# Mutational analysis of a nanobody against a 23S rRNA-intervening sequence protein

The target is a 23S rRNA-intervening sequence protein from Bacteroidota, or possibly one domain of it. Its site is a helical surface, modelled in complex with a 126-residue nanobody (VHH).

Target sequence: MQRNEQTKDLPIYKKGEEIYELVSKIVDLIPENNTDLQMVKKEILTDSLLLMVKVAGAEAGALYDVKMECATIIRKAAHNLIVQYHNLEMFNFEEVEYYKMVRDLVEEYRLLFIDWVASFDQSNYMIDRWGLFNPPGVNPDDAGPDDDIPFNPDDFNFED

Starting nanobody: QVQLQESGGGLVMTGGSLRLSCAVSGRTDILKSMAWFRQAPGKEREFVSGMRLINGNTYSADSVKDRFTISRDKTKNTVYLQMNSLKPEDTAVYYCAASRISLRDGYFKERLMDYWGQGTQVTVSS

Backbone model:
Amino acid sequence: MQRNEQTKDLPIYKKGEEIYELVSKIVDLIPENNTDLQMVKKEILTDSLLLMVKVAGAEAGALYDVKMECATIIRKAAHNLIVQYHNLEMFNFEEVEYYKMVRDLVEEYRLLFIDWVASFDQSNYMIDRWGLFNPPGVNPDDAGPDDDIPFNPDDFNFED
Amino acid sequence: QVQLQESGGGLVMTGGSLRLSCAVSGRTDILKSMAWFRQAPGKEREFVSGMRLINGNTYSADSVKDRFTISRDKTKNTVYLQMNSLKPEDTAVYYCAASRISLRDGYFKERLMDYWGQGTQVTVSS
């Protein structure tokens, strides 16, 4: 996924980079011969990366429903990161104290996420005919600019 | 690249003062924390004082709190360590370090630092 320089300047994107850097340093401490911890490593690296990649995807897509979809993926990834502390403890990761800082940074990310979602332009949308990602007050059956499409009037959801 | 260069070390009498400087150059925009560490002969490198750059909050090891103060001059891209009431046990090589992570109190660990200076010797004589 390609991101522009304006996306890199967003506070939420910068916080995501910071979380990813911290996670990367922590997982380097996981013993290579511990299969359970190596699985957790893969999961937290993936989830921490989503905190950046899906901000970039939302900003590139720009439409409200695309941004909201990216936001839901981020929320799940952030939740997964928080709960992984328990798995690291359960599998006896000796350096688990470092991971407490990950939870603190994710909480800071969450505050920025609230502001970021509030900034989504609710007037920049296509009607989501599946009813999941419409702005407030927009219904899936409302009349819209895609009413002129004769074969399939459903909206087009172009993901990058 | 980020480069860190310490200066201001030297010989000082017990009870004296010194100010260390750390000139920061290169990609300074990616740095989130700055810290001073020290290493006495035969000992492991230890945290002395650190700063979160976003808000200027500072943290110090218990052994130096109330005697050492970390500060910065944003216009000169320079971080300082003001060292007062020096004791012989403060004798060490002092290192400037920087991290891309905005570290909290208790998390200024050597392995979380991304960039290191070459160090400057401080010797406190009796």

The site combines hydrophobic and aromatic target residues (L22, I26, L29, Y98, M101) with acidic ones (E18, E21, E97, D104) and lysines (K15, K25, K100). The starting nanobody meets it mainly through CDR3. Numbering is sequential along each chain and follows no antibody scheme.

All structures and mutational effects described here are computational predictions, not measurements. Each mutant is made from and compared with the template, the best design up to that point.

1. S102R, in CDR3, is predicted to destabilize the complex severely. In the template, S102 forms a backbone hydrogen bond with target E18, whereas the mutant cannot be placed reliably on the target. Arginine may be too large for this position, but there are no dependable new contacts to confirm it.

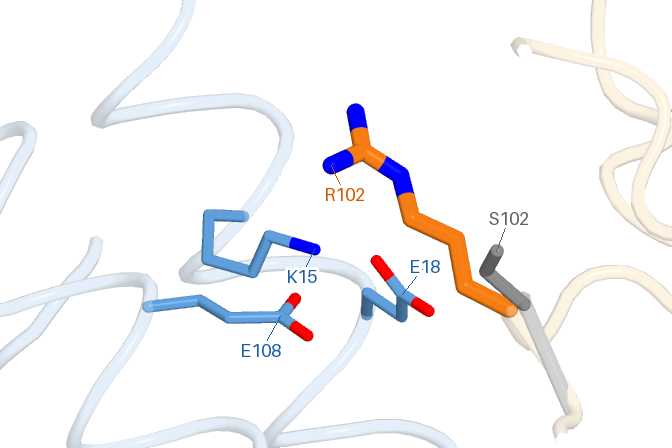
S102R laid onto the template's pose near target K15, E18 and E108, with the old side chain in gray, the new one in orange and target residues in blue. Each close-up shows one of several predicted models, with close polar atoms joined by dashes; some don't hold up in repeat predictions, and the text doesn't count them.

2. R111L and L112F, both in CDR3, are together predicted to boost binding, and the mutant becomes the template. L111 keeps the arginine's contact with target L29 and adds Y98. F112 retains the leucine's packing against target K25 and Y98 and extends to L22, I26 and M101, while binder Y107 also gains contact with target Y98. Fuller coverage of the hydrophobic patch is the likely reason, although neither mutation is tested alone.

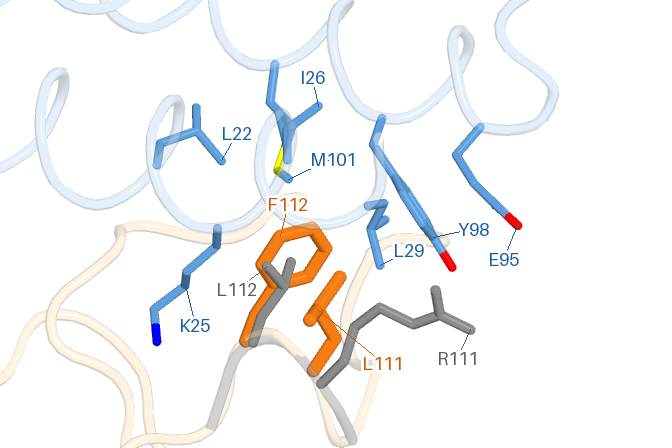
R111L and L112F with target L22, K25, I26, L29, Y98 and M101.

3. The CDR3 pair R100N and I101W is computed to be highly unfavorable. In the template, R100 lies against target E21 and forms a salt bridge with it, and I101 rests on target L22 and K25. No reliable binding mode emerges for the mutant. Tryptophan may crowd the helix, but its effect cannot be separated from that of shortening residue 100.

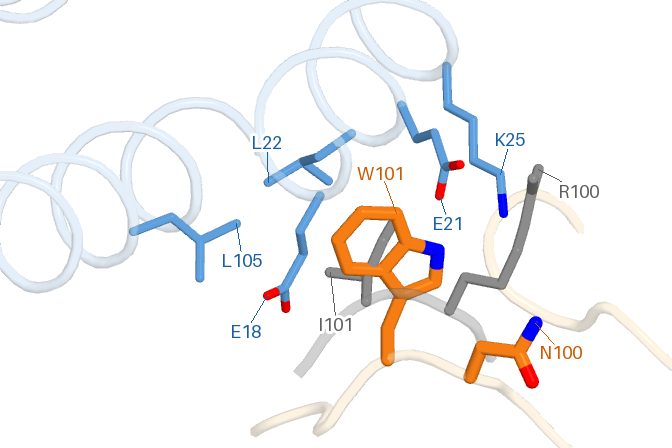
R100N and I101W with target E18, E21, L22 and K25.

4. Y107R, in CDR3, leaves predicted binding about the same, and the template is kept. The tyrosine contacts target Y98 and M101 and hydrogen-bonds to the backbone of E97; arginine keeps only the M101 contact. Binder L103, R104 and F112 also lose interactions with target M101, D104 and K25, respectively. The contacts do not explain why these losses cost so little.

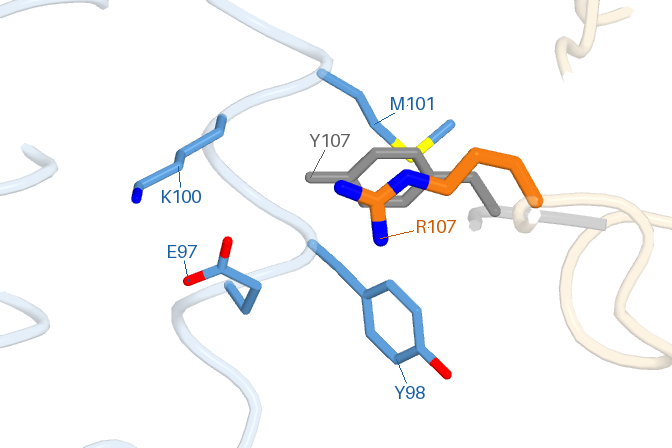
Y107R with target E97, Y98, K100 and M101.

5. R100S with D114E, both in CDR3, is predicted to diminish binding. Serine gives up the arginine's packing and salt bridge with target E21 and only grazes E18. E114 preserves the aspartate's salt bridge to target K25 and packs against that lysine, but brings its negative charge close to target E21. Either the lost contact or the new repulsion could be responsible.

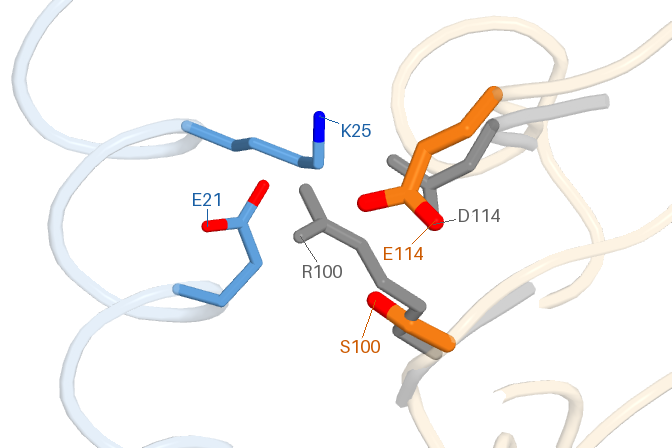
R100S and D114E with target E21 and K25.

6. R104Y, in CDR3, is predicted to stabilize the complex and is carried forward. The arginine forms salt bridges with target D104 and E108, whereas tyrosine hydrogen-bonds to D104 and lies against target M101. A ring tipped with a hydroxyl appears to suit this border between hydrophobic and acidic surface better than a positive charge does.

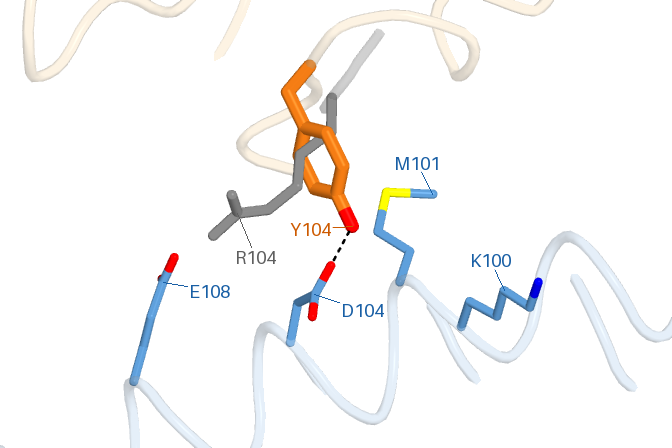
R104Y with target K100, M101, D104 and E108.

7. R100K with L111Y is computed to be roughly neutral and is not adopted. Lysine maintains the salt bridge to target E21 without the arginine's packing. Y111 still touches target K25 and L29, losing Y98 but adding a hydrogen bond to the K25 backbone, and binder I101 shifts from target K25 to E21. These exchanges may simply balance out.

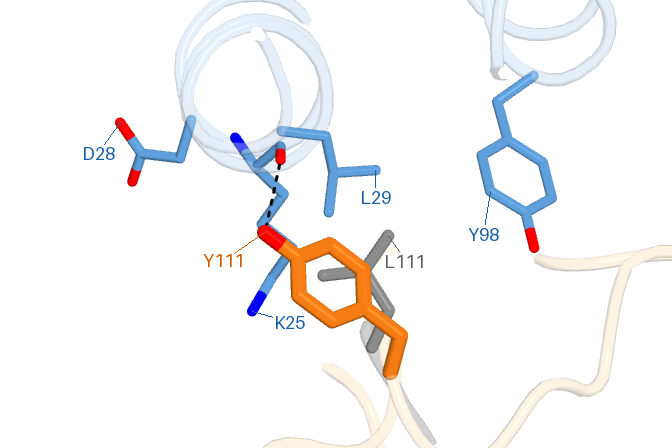
L111Y with target K25, D28, L29 and Y98.

8. I101F is predicted to destabilize the complex. Phenylalanine keeps the isoleucine's contacts with target L22 and K25 and adds E21. However, target K25 loses both its packing with binder F112 and its salt bridge with binder D114, and binder Y107 parts from target Y98. The larger ring seems to make its extra contact by displacing other parts of the loop.

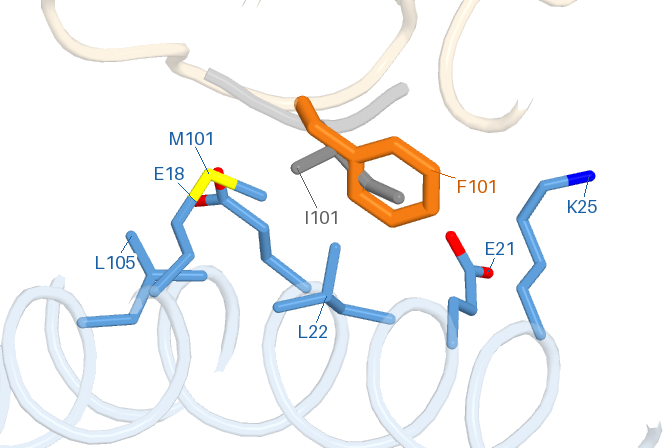
I101F with target E18, E21, L22, K25 and M101.

9. R100H and L103F, both in CDR3, are predicted to diminish binding sharply. Histidine stays against target E21, with a hydrogen bond replacing the salt bridge, and F103 contacts target M101 as the leucine does. Elsewhere, binder Y104 leaves target M101 and D104 for E108, binder L111 loses target Y98, and binder R52 approaches the like charge of target K15. This suggests a rearranged loop, which either mutation could cause.

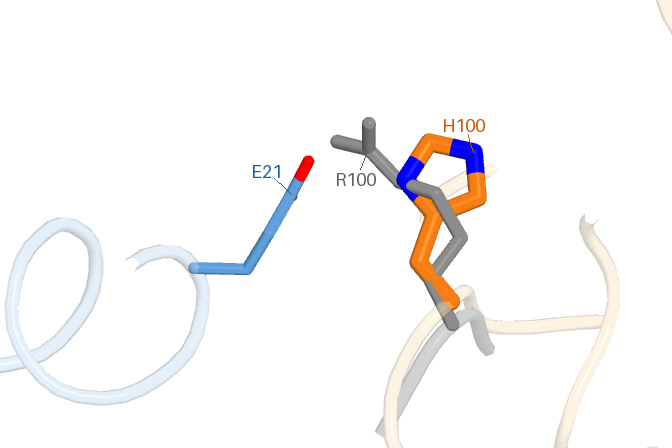
R100H with target E21.

10. I30S in CDR1, combined with L111I, has no appreciable effect on the predicted stability of the complex, so the template stands. Binder residue 30 makes no consistent target contact in either form. L111 packs against target K25, L29 and Y98, while isoleucine only brushes K25 and L29. Close packing at position 111 therefore appears dispensable.

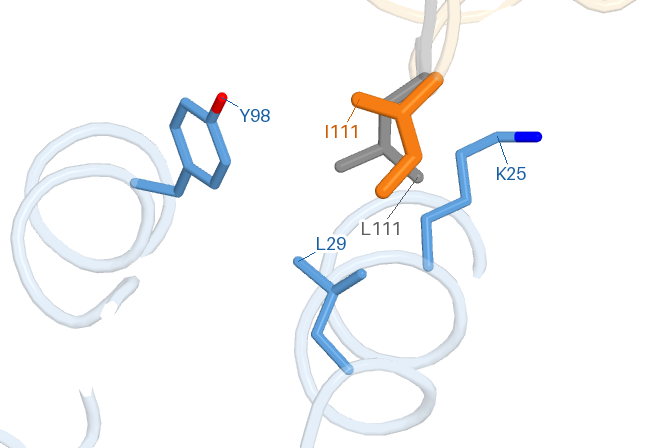
L111I with target K25, L29 and Y98.

11. R52H in CDR2 with D105G in CDR3 is computed to be favorable, and both mutations enter the template. Histidine gives up the arginine's salt bridge to target E108 and makes no lasting contact of its own. Binder residue 105 has no steady partner on the target before or after. The contacts do not explain the gain; glycine might ease the loop's conformation, but neither mutation can be credited individually.

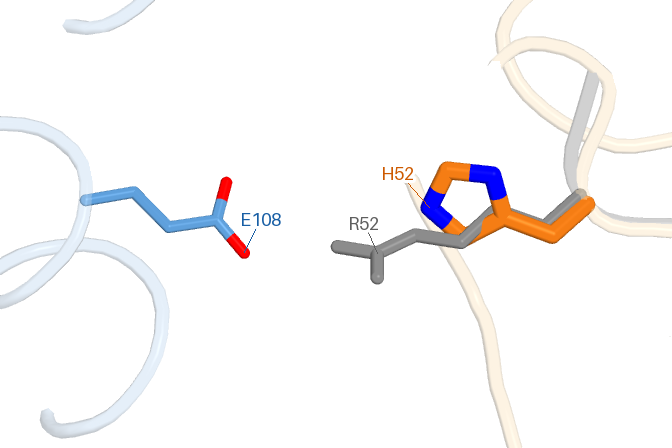
R52H with target E108.

12. L111Y with F112L is predicted to destabilize the complex greatly. F112 spans target L22, K25, I26, Y98 and M101, whereas leucine reaches only K25. Y111 keeps target L29 and trades Y98 for a hydrogen bond to E95. New contacts from binder I101 to target E21 and from binder K109 to target Y98 do not compensate. Because L111Y is tolerated in mutant 7, albeit in a different background, loss of the phenylalanine ring is the likelier cause.

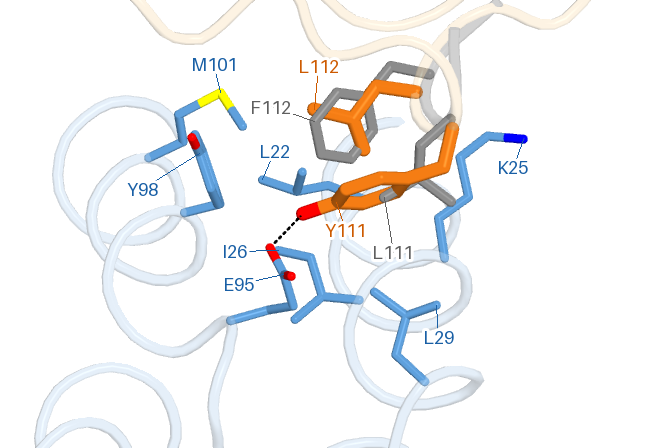
L111Y and F112L with target L22, K25, I26, L29, E95, Y98 and M101.

13. Combining R100K with I101Y is computed to be strongly unfavorable. The template's R100 engages target E21 and its I101 sits on target L22 and K25, but the mutant's placement is too uncertain for contacts to be assigned. Lysine is tolerated in mutant 7, so suspicion falls on the tyrosine, in line with the other aromatic residues tried at position 101.

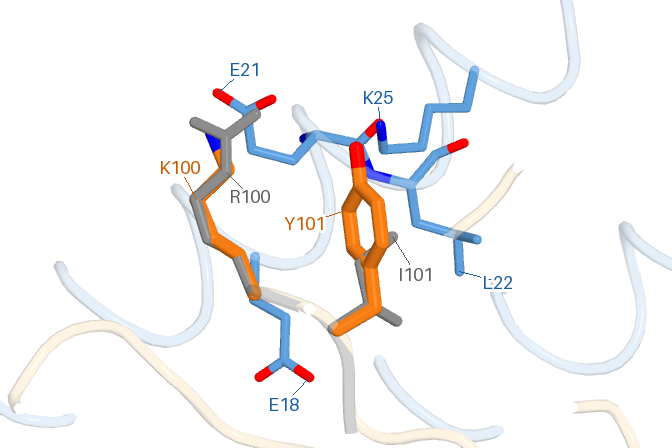
R100K and I101Y laid onto the template's pose near target E18, E21, L22 and K25.

14. S102D with Y104M is predicted to diminish binding substantially. Aspartate keeps the backbone hydrogen bond to target E18, but loses the serine's additional hydrogen bond and puts a negative charge near target E18 and E108. Methionine touches target D104 without the tyrosine's hydrogen bond or its packing on M101. Binder K32 also nears the like charge of target K15, and binder L111 moves from target Y98 to K25. Repulsion and lost hydrogen bonds plausibly both contribute.

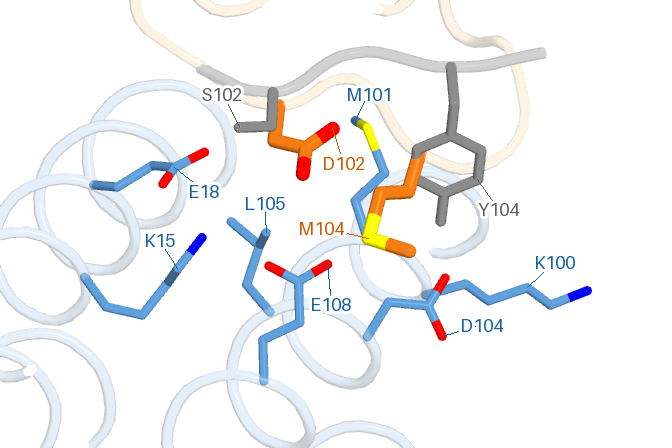
S102D and Y104M with target K15, E18, M101, D104 and E108.

15. S102H and Y104R together are predicted to destabilize the complex by a wide margin. Histidine reproduces the serine's hydrogen bonding to target E18, and arginine recovers the salt bridges to target D104 and E108 at the expense of the M101 contact. Reversing the favorable change of mutant 6 probably accounts for part of the loss. The bulk of histidine may add to it, though the contacts do not show this.

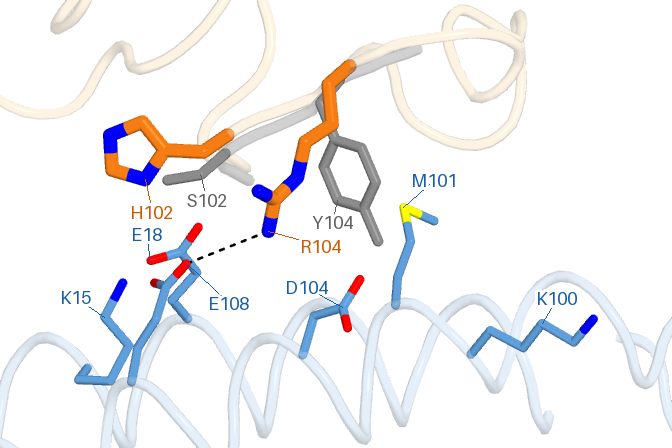
S102H and Y104R with target E18, M101, D104 and E108.

16. G56D, in CDR2, is computed to be essentially neutral and is not retained. Neither glycine nor aspartate makes a persistent contact with the target, so the added charge presumably lies too far from the interface to matter.

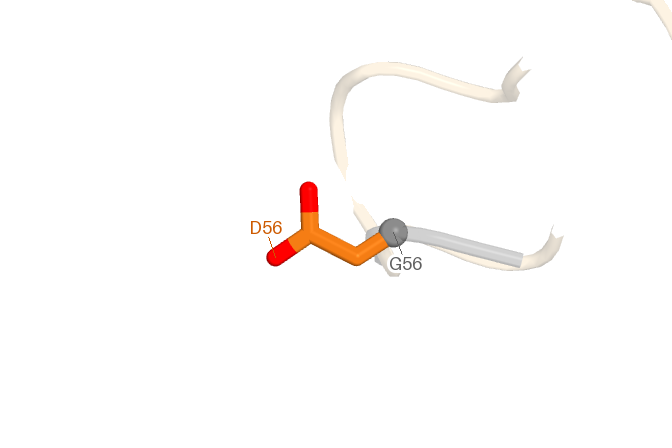
G56D, with no target residue close enough to be drawn.

17. K32L in CDR1 with R100L leaves predicted binding largely unchanged, and the template remains. The salt bridges from binder K32 to target E18 and from binder R100 to target E21 give way to leucine packing against the same glutamates. Binder I101 and Y104 gain packing on target E21 and D104, respectively, while binder D114 comes near the like charge of E21. Nonpolar contact can apparently stand in for these salt bridges.

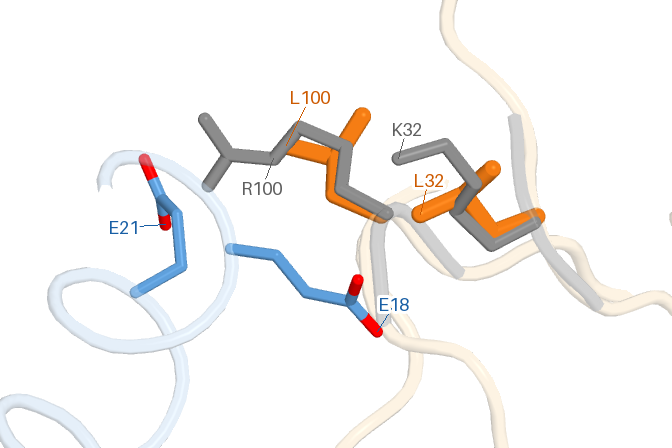
K32L and R100L with target E18 and E21.

The best design overall is mutant 11, which carries R52H, R104Y, D105G, R111L and L112F. It is predicted to bind far better than the starting nanobody, and its interface is modelled with confidence.

Final nanobody: QVQLQESGGGLVMTGGSLRLSCAVSGRTDILKSMAWFRQAPGKEREFVSGMHLINGNTYSADSVKDRFTISRDKTKNTVYLQMNSLKPEDTAVYYCAASRISLYGGYFKELFMDYWGQGTQVTVSS

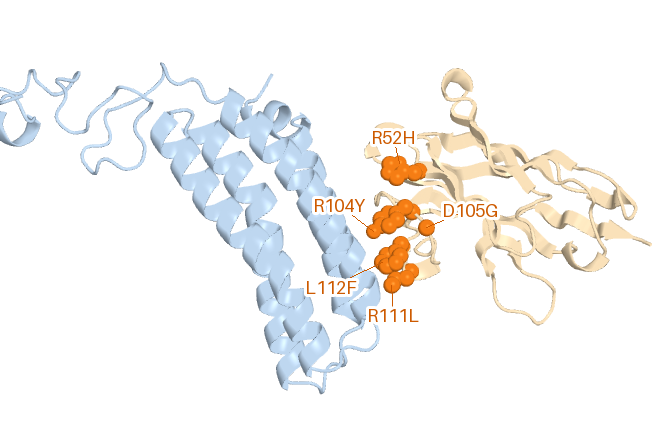
The final complex, with the target in pale blue, the nanobody in pale orange and the side chains that differ from the start as orange spheres.

For this target, the predictions favor a CDR3 that covers the hydrophobic patch and hydrogen-bonds to its acidic rim. They point to phenylalanine at binder position 112, spanning target L22, K25, I26, Y98 and M101, and to tyrosine at binder position 104, linking target M101 and D104. Binder L103, Y107, K109 and L111 complete the packing around target L29, Y98 and M101, and binder D114 pairs with target K25. The combination of binder H52 and G105 is also favored, although neither contacts the target steadily.

Elsewhere, the predictions favor modest size: isoleucine at binder position 101, against target L22 and K25, and a small, neutral serine at 102, beside target E18. Binder position 111 accepts leucine, isoleucine or tyrosine in designs that keep F112. Position 100 accepts arginine, lysine or leucine against target E21, so positive charge appears optional there; asparagine, serine and histidine occur only in unfavorable double mutants. The changes to avoid, on these predictions, are aromatic residues at binder position 101, larger or charged residues at 102, and removal of the rings at 104 and 112, though several of these inferences rest on paired mutations.